# Design review: a minibinder against Parabasalia calmodulin

The target is a putative calmodulin from Parabasalia.

Target sequence: MTSAEDLNLTPEQIAEFREAFNIFDKDGDGRITAKELGTVMRSLGQNPSEAELQDMINEIDLDGNGTIEFDEFLYMMNRQMKEGDTEEEIKDAFRVFDKDGDGKITAAELAHIMKNLGEPLTQEEVDEMIAQADTNKDGIIDYGEFVHLMLTS

Starting binder sequence: SNAEKIEIFRLYGRLRKFIIRELKEFNGGTDDPEMIKKIEYAADLLASKIISVYAKKNGINVSLADILPVLYKFLHSLYMRLQ

Computed backbone of the complex, before any changes:
């Protein structure tokens, strides 16, 4: 068993990864099957074939039992966290919202993208969130405000 | 509860799909694979933020919203190795 100390994870981080694992593991048997993985992948907007799902499991299935156990999941999630948000990736995300390429996003443009969500937030709540990000109230969200909005509590 | 966590994850999936569609239209309906990857990442950031705000407002454990992008990257990395 790869311990939390080996991966330099806090108990809070392990609990968070356990919560994510439990999304897959509906029957609580401590294993993720290809069927459960497929359900989650489709929830994220992807459509892997059954063969692709089995290949995904085979990439991380250390004991060859055809499932993903929590220790295997934890190891791989920790690797992905270490390969996470680079400044260039965040700049690429900002550019997606910055249609005109002028280094700025209008609050109205961001609100338009979020228009008609309906759930989990009302339009008024969306407007409030965006207004809090626009700290100087000029209707403009620059890169620093974008980072603060997207990556901080 | 587990029921709340499953519902949040399903909401994240719906938000992500909706935002990807909106960002594709916002960017002229692109078919460029590199632009689509950027759109998906941007959608993950926004969906994660929305879910965090929703969870905080409703007194639900917000830590799950912090790890959804990591979970996405884990699944995406595995899936892309098979392409």
């Amino acid at each position: 068993m790869t311990s939390a100390e080996d991966l330099n994870l806090t108990p809070e981080q392990i609990a968070e990864f356990r919560e994510a694992f439990n999304i897959f593991d509906k029957d609580g048997d401590g294993r993720i099957t290809a069927k459960e993985l497929g359900t989650v992948m489709r929830s994220l907007g992807q459509n892997p074939s059954e063969a692709e799902l089995q290949d995904m499991i085979n990439e991380i299935d250390l004991d060859g039992n055809g499932t993903i156990e929590f220790d295997e999941f934890l190891y791989m999630m920790n690797r992905q966290m270490k390969e996470g948000d680079t400044e260039e990736e965040i700049k690429d995300a900002f550019r997606v919202f910055d249609k005109d390429g002028d280094g700025k996003i209008t609050a109205a443009e961001l609100a338009h993208i979020m228009k008609n969500l309906g759930e989990p937030l009302t339009q008024e709540e969306v407007d409030e969130m965006i207004a809090q990000a626009d700290t100087n109230k000029d209707g403009i969200i620059d890169y620093g405000e974008f980072v603060h909005l997207m990556l901080t509590s | 509860s587990n029921a709340e966590k499953i519902e949040i994850f399903r909401l994240y999936g719906r938000l992500r799909k909706f935002i990807i569609r909106e960002l594709k239209e916002f960017n002229g309906g692109t078919d460029d694979p590199e632009m689509i990857k950027k759109i998906e990442y941007a959608a993950d950031l926004l969906a994660s933020k929305i879910i965090s705000v929703y969870a905080k407002k409703n007194g639900i454990n917000v830590s799950l919203a912090d790890i959804l992008p990591v979970l996405y990257k884990f699944l995406h990395s595995l899936y892309m190795r098979l392409q």

Every structure here, and every gain, loss or unchanged result, is computed rather than measured.

## Polar edges and the target's M77–M81 patch

Trial 1 makes D66K in binder helix 3, where the aspartate has no stable contact with the target. The result is a predicted gain, and the variant becomes the baseline, the design on which further mutations are made. K66 only grazes target S153, which explains little; a positive charge may simply suit this acidic target better.

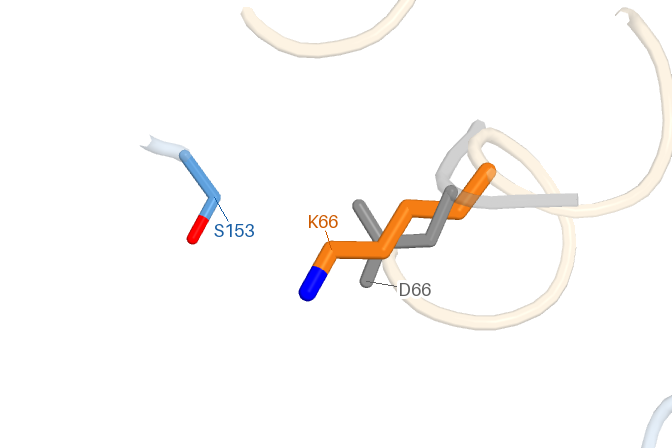
D66K near target S153, with the old side chain gray, the new one orange and target residues blue. Only one of the repeated predictions is pictured each time, with dashes for its possible hydrogen bonds; the text goes by what most predictions agree on, which may be fewer bonds.

Trial 2 is K17Y+V70L. Binder K17 brushes target L44 and G45, while V70 rests against target M77, Q80 and M81. The pair ranks about level with the baseline and is not kept. Y17 finds no lasting partner, and L70 retains target Q80 and M81, suggesting that its contact with M77 is dispensable.

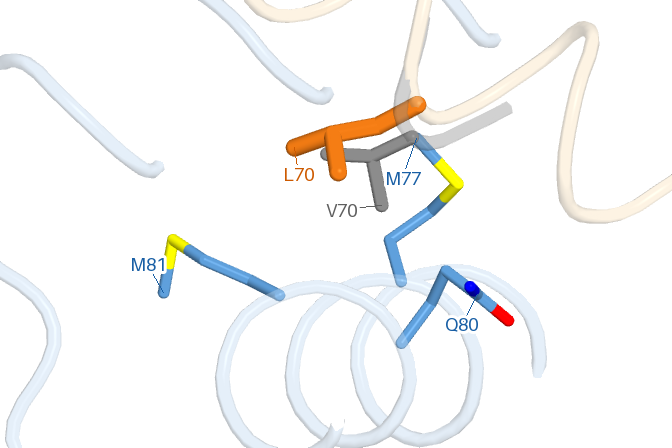
V70L beside target M77, Q80 and M81.

Trial 3, N2S, replaces a helix 1 asparagine that hydrogen-bonds to the backbone of target N22. Predicted binding is essentially unchanged, and the baseline stays. The shorter serine hardly reaches N22, so this peripheral bond probably contributes little.

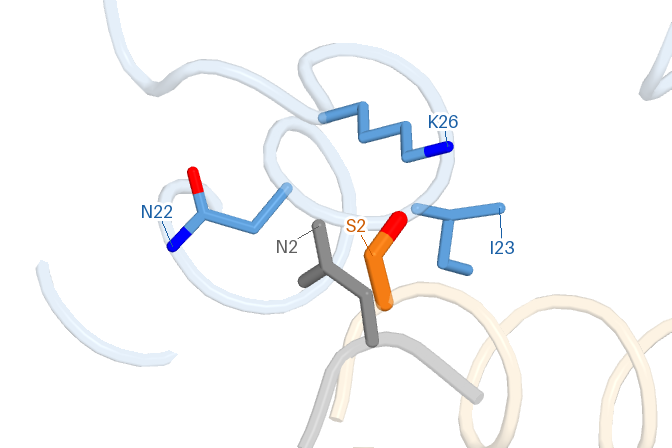
N2S with target N22, I23 and K26.

Trial 4 tests Y54L+V70W. Binder Y54, in helix 2, lies against target P120, and V70 against target M77, Q80 and M81. The variant ranks lower and is dropped. L54 touches target P120 and L121, while W70 leaves M77 and extends to target G84 and D85. Several helix 1 contacts disappear. The bulky tryptophan may shift the binder, though neither mutation is tested alone.

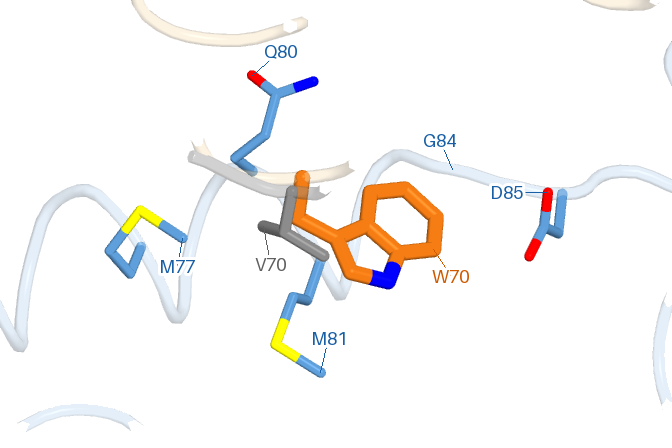
V70W among target M77, Q80, M81, G84 and D85.

## The end of helix 3 and the surface around target F97

Trial 5, Y79M, changes a tyrosine that spans target M41, Q46, P48, E52 and M56. By the model, the variant is about as likely to bind, and it is not adopted. Methionine keeps only M41 and P48, and binder Q83 loses its hydrogen bond to target E52. The ring's broad coverage appears unnecessary.

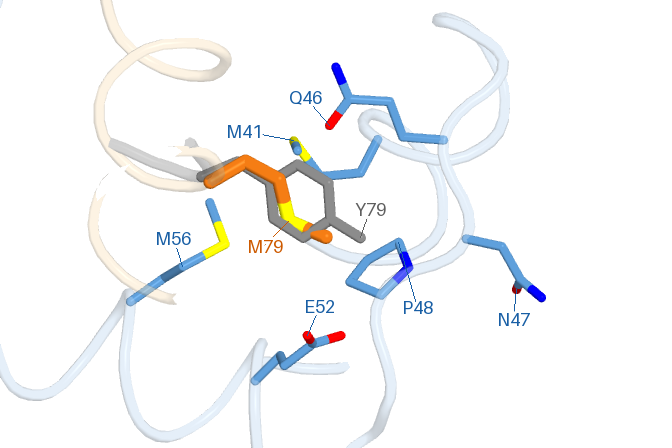
Y79M with target M41, Q46, P48, E52 and M56.

Trial 6 makes E22W+N27L in helix 1. Binder E22 leans on target I113, and N27 hydrogen-bonds to the backbone of target V96. A large predicted loss follows, and the pair is discarded. The model cannot place this binder reliably, so its contacts are unknown. Tryptophan's bulk or leucine's lack of a hydrogen-bonding side chain could be responsible.

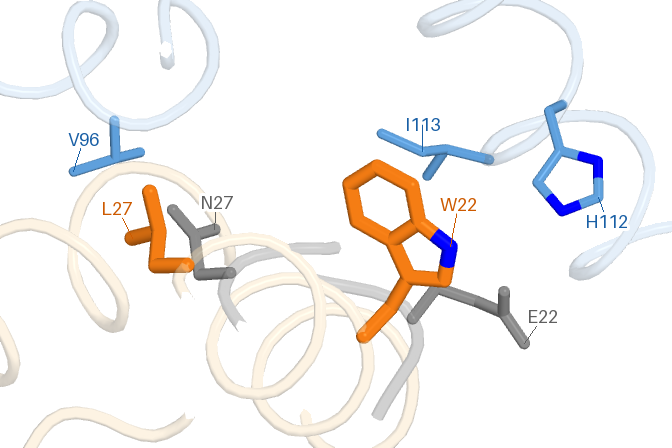
E22W+N27L near target V96, H112 and I113.

Trial 7 is R14G+L23K. Binder R14 forms a salt bridge with target E119, and L23 nestles among target V96, F97 and I113. This variant ranks far lower and is set aside. No dependable binding arrangement emerges. Glycine cannot make the bridge and tends to weaken helices, while lysine brings charge to a nonpolar patch; either could account for the loss.

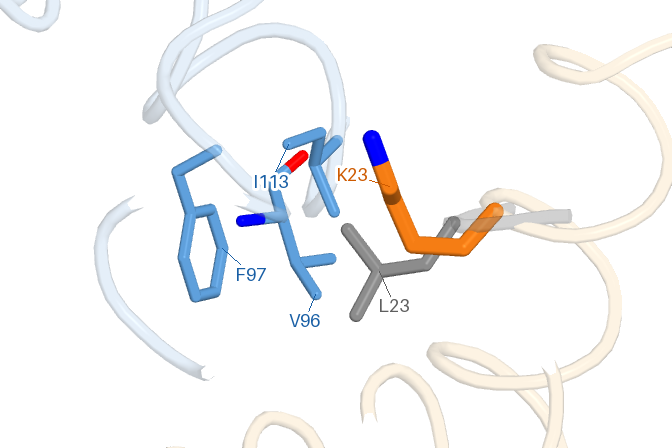
L23K, overlaid on the baseline's pose, with target V96, F97 and I113.

Trial 8, L46F, enlarges a helix 2 leucine seated against target F97, M114 and M150. The design is less likely to bind, by the model, so leucine stays. Phenylalanine keeps those partners and adds target L110, but binder I67 and F74 lose contact with target E16 and Q80, respectively. The ring may fit only by displacing the binder elsewhere.

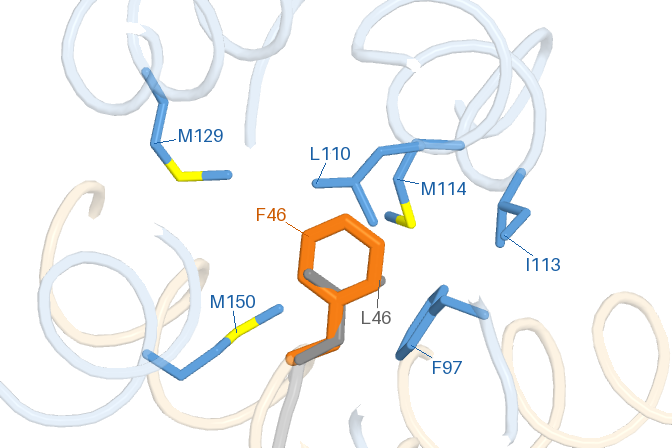
L46F among target F97, L110, M114 and M150.

## The middle of helix 3

Trial 9, F74A, removes a ring that contacts target I60, M76 and Q80. The ranking barely moves, and the baseline stands. Alanine still touches M76 and Q80, while binder L75 picks up target M76 and binder Y79 hydrogen-bonds to target E52. These neighbors may compensate for the missing ring.

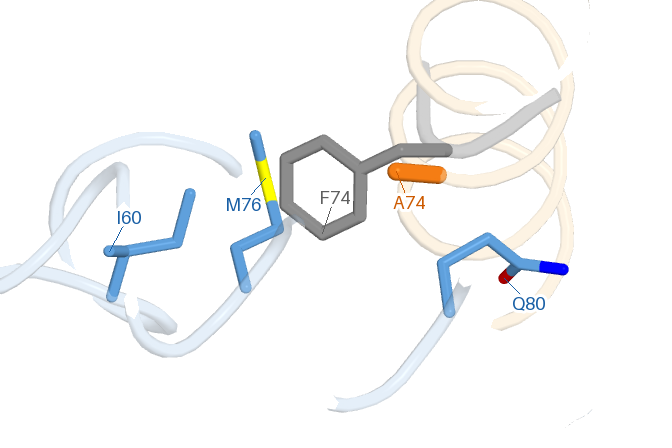
F74A beside target I60, M76 and Q80.

Trial 10 makes I67M, where isoleucine meets target E16 and F17. The prediction is neutral, and the mutation is not retained. Methionine also reaches target A20, while binder K57 loses its packing against target E125. Either nonpolar side chain seems adequate here.

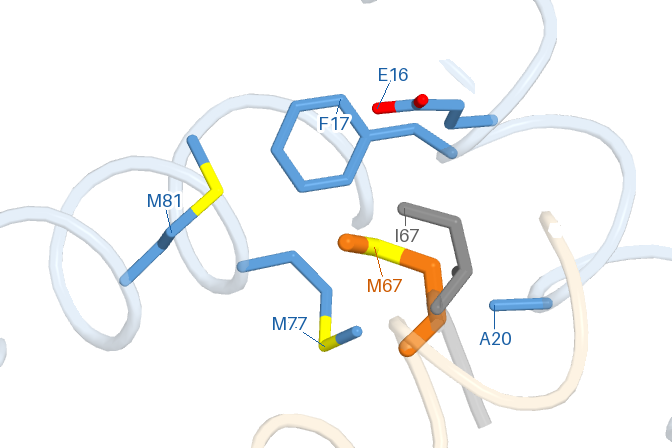
I67M with target E16, F17 and A20.

## Around target L117, and along helix 3

Trial 11, F18R, replaces a helix 1 phenylalanine lying against target L117. The variant ranks higher and becomes the baseline, now D66K+F18R. R18 forms a salt bridge with target E119, and binder E22 gains a hydrogen bond to target N116. Arginine probably suits this boundary between nonpolar and acidic surface because it can pair with the nearby charge.

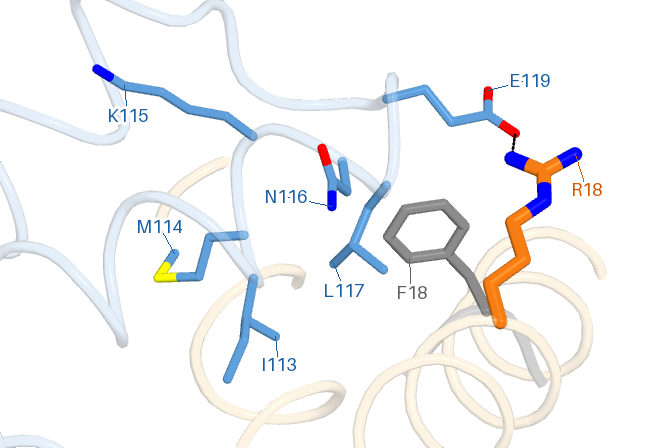
F18R near target N116, L117 and E119.

Trial 12 tests Y72I+Y79L. Binder Y72 touches target L44, and Y79 covers target M41, Q46, P48 and M56. With no clear predicted gain or loss, both tyrosines stay. I72 holds on to L44, and L79 settles against target E52 and M56, suggesting that neither position requires a ring.

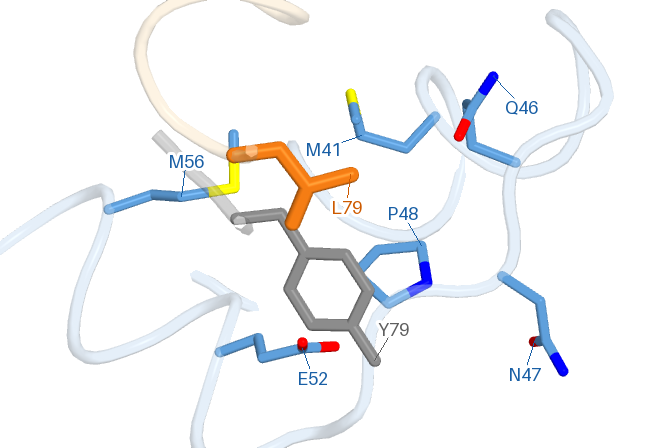
Y79L with target M41, Q46, P48, E52 and M56.

Trial 13 is I19D, at a helix 1 isoleucine that now packs against target L117. By the model, the variant is far less likely to bind, and it is dropped. Aspartate loses L117 and only skims target I113, and the bond from binder E22 to target N116 disappears. The likely cost is holding a negative charge against a hydrophobic surface, away from water.

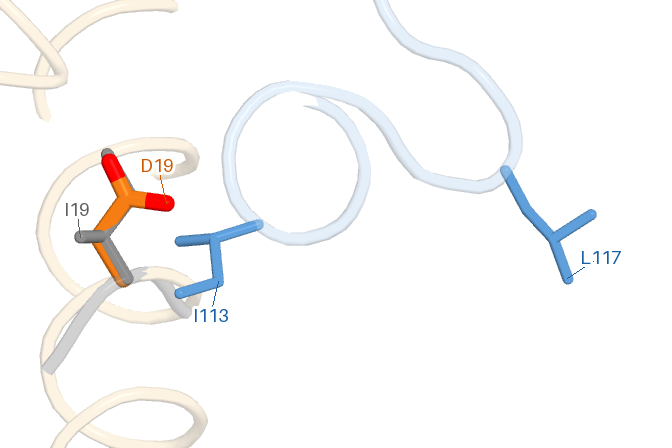
I19D beside target I113 and L117.

Trial 14, Y79F, removes the hydroxyl from the tyrosine facing target M41, Q46, P48 and M56. It ranks alongside the baseline and is not carried forward. Phenylalanine preserves those contacts and adds target E52, so the hydroxyl appears expendable.

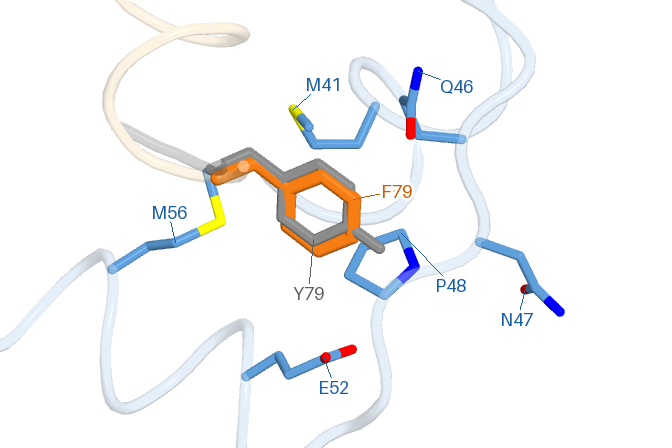
Y79F among target M41, Q46, P48, E52 and M56.

Trial 15 makes V70K, replacing the valine next to target M77, Q80 and M81. Predicted binding holds steady, and valine remains. Lysine keeps only M81, while binder S63 gains a hydrogen bond to target E16. The position may be exposed enough to leave a charged tip in water.

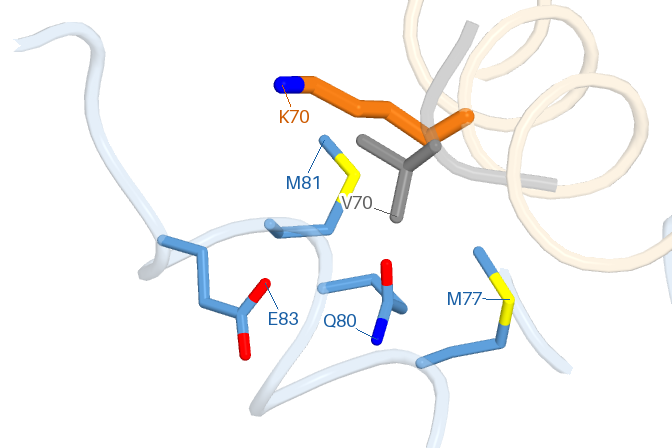
V70K near target M77, Q80, M81 and E83.

## The hydrophobic faces and their rim

Trial 16 is I50A+L71F. Binder I50 fits against target M114, P120 and L121, and L71 against target F24, F73 and M77. The predicted loss is large, and neither mutation is kept. A50 makes only glancing contact with target L117 and L121, while F71 retains its partners and adds target M76. The bridge from binder R14 to target E119 breaks. A gap left by alanine is a plausible cause, but crowding by phenylalanine cannot be excluded.

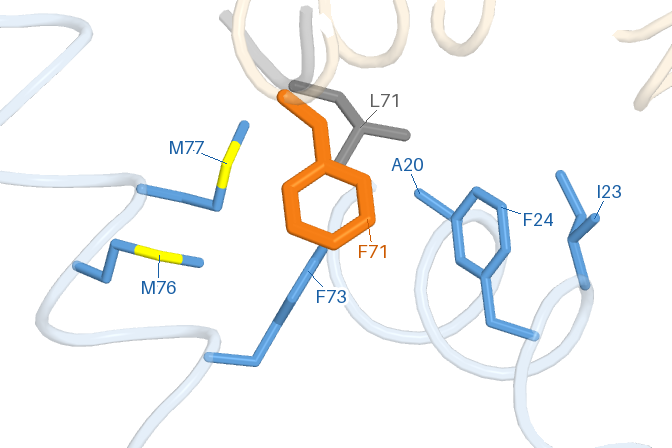
L71F with target F24, F73, M76 and M77.

Trial 17 tests F9T+Y79R. Binder F9 contacts target V40 and L44, and Y79 contacts target M41, Q46, P48 and M56. The variant is more likely to bind, by the model, and both mutations enter the baseline. T9 sits against target S43 and L44, and binder Y12 and L71 now reach L44 too. R79 forms a salt bridge with target E52 and a hydrogen bond to the backbone of target N47, keeping P48 and M56. Closer seating around L44 or the new polar bonds could explain the gain.

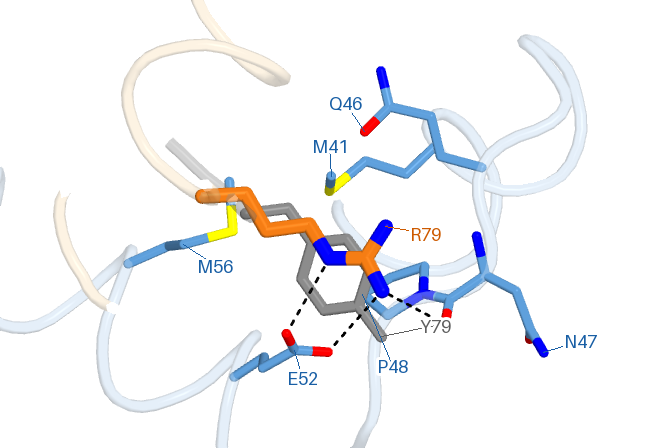
Y79R beside target N47, P48, E52 and M56.

Trial 18, R79L, replaces that arginine, which bonds to target N47 and E52. The ranking is about the same, so arginine stays. Leucine rests on target M41, E52 and M56 without either polar bond. This suggests that the preceding gain does not depend on those bonds and may owe more to F9T, although F9T is never tested alone.

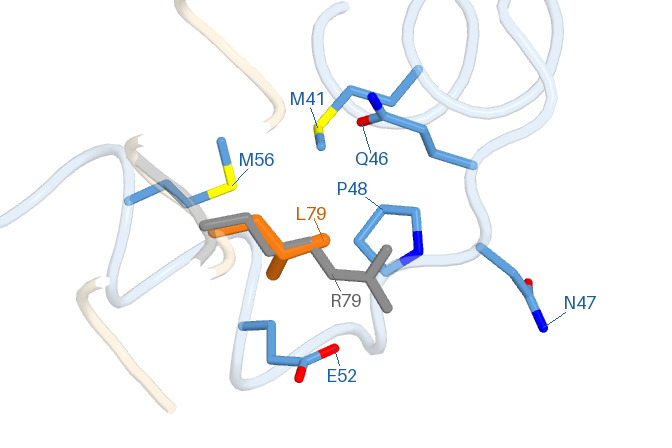
R79L with target M41, N47, E52 and M56.

## The interface as a whole

The best design in the series is D66K+F18R+F9T+Y79R, from trial 17. It ranks far higher than the start, and its interface is predicted with confidence.

Final binder sequence: SNAEKIEITRLYGRLRKRIIRELKEFNGGTDDPEMIKKIEYAADLLASKIISVYAKKNGINVSLAKILPVLYKFLHSLRMRLQ

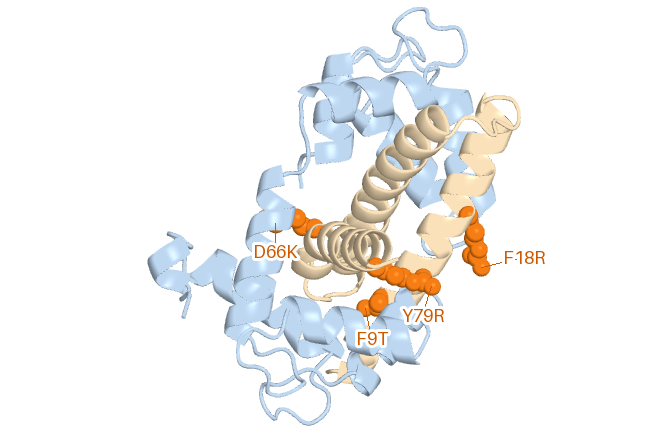
The final complex, with the target pale blue, the binder pale orange and side chains that differ from the start as orange spheres.

The predictions favor a hydrophobic face shared across the binder's three helices: I19 on target L117, L23 on target V96 and F97, L46 on target F97, M114 and M150, I50 on target M114, P120 and L121, and L71 on target F24, F73 and M77. Medium-sized aliphatic side chains appear to suit these sites. The evidence is direct for binder positions 19 and 46, and comes from paired mutations for the rest.

Around that face, the predictions favor positive side chains near the target's acids. Binder R14 and R18 pair with target E119, and in the final model binder K66 pairs with target E16. Binder position 9 accepts a small threonine, while positions 2, 67, 74 and especially 79 tolerate the substitutions tried.

The changes to avoid, by the model, are aspartate at binder position 19 and phenylalanine at 46, along with the combinations E22W+N27L, R14G+L23K, I50A+L71F and Y54L+V70W. Larger side chains can add contacts without any predicted gain, so the favored pattern is a snug nonpolar center with complementary charges at its rim.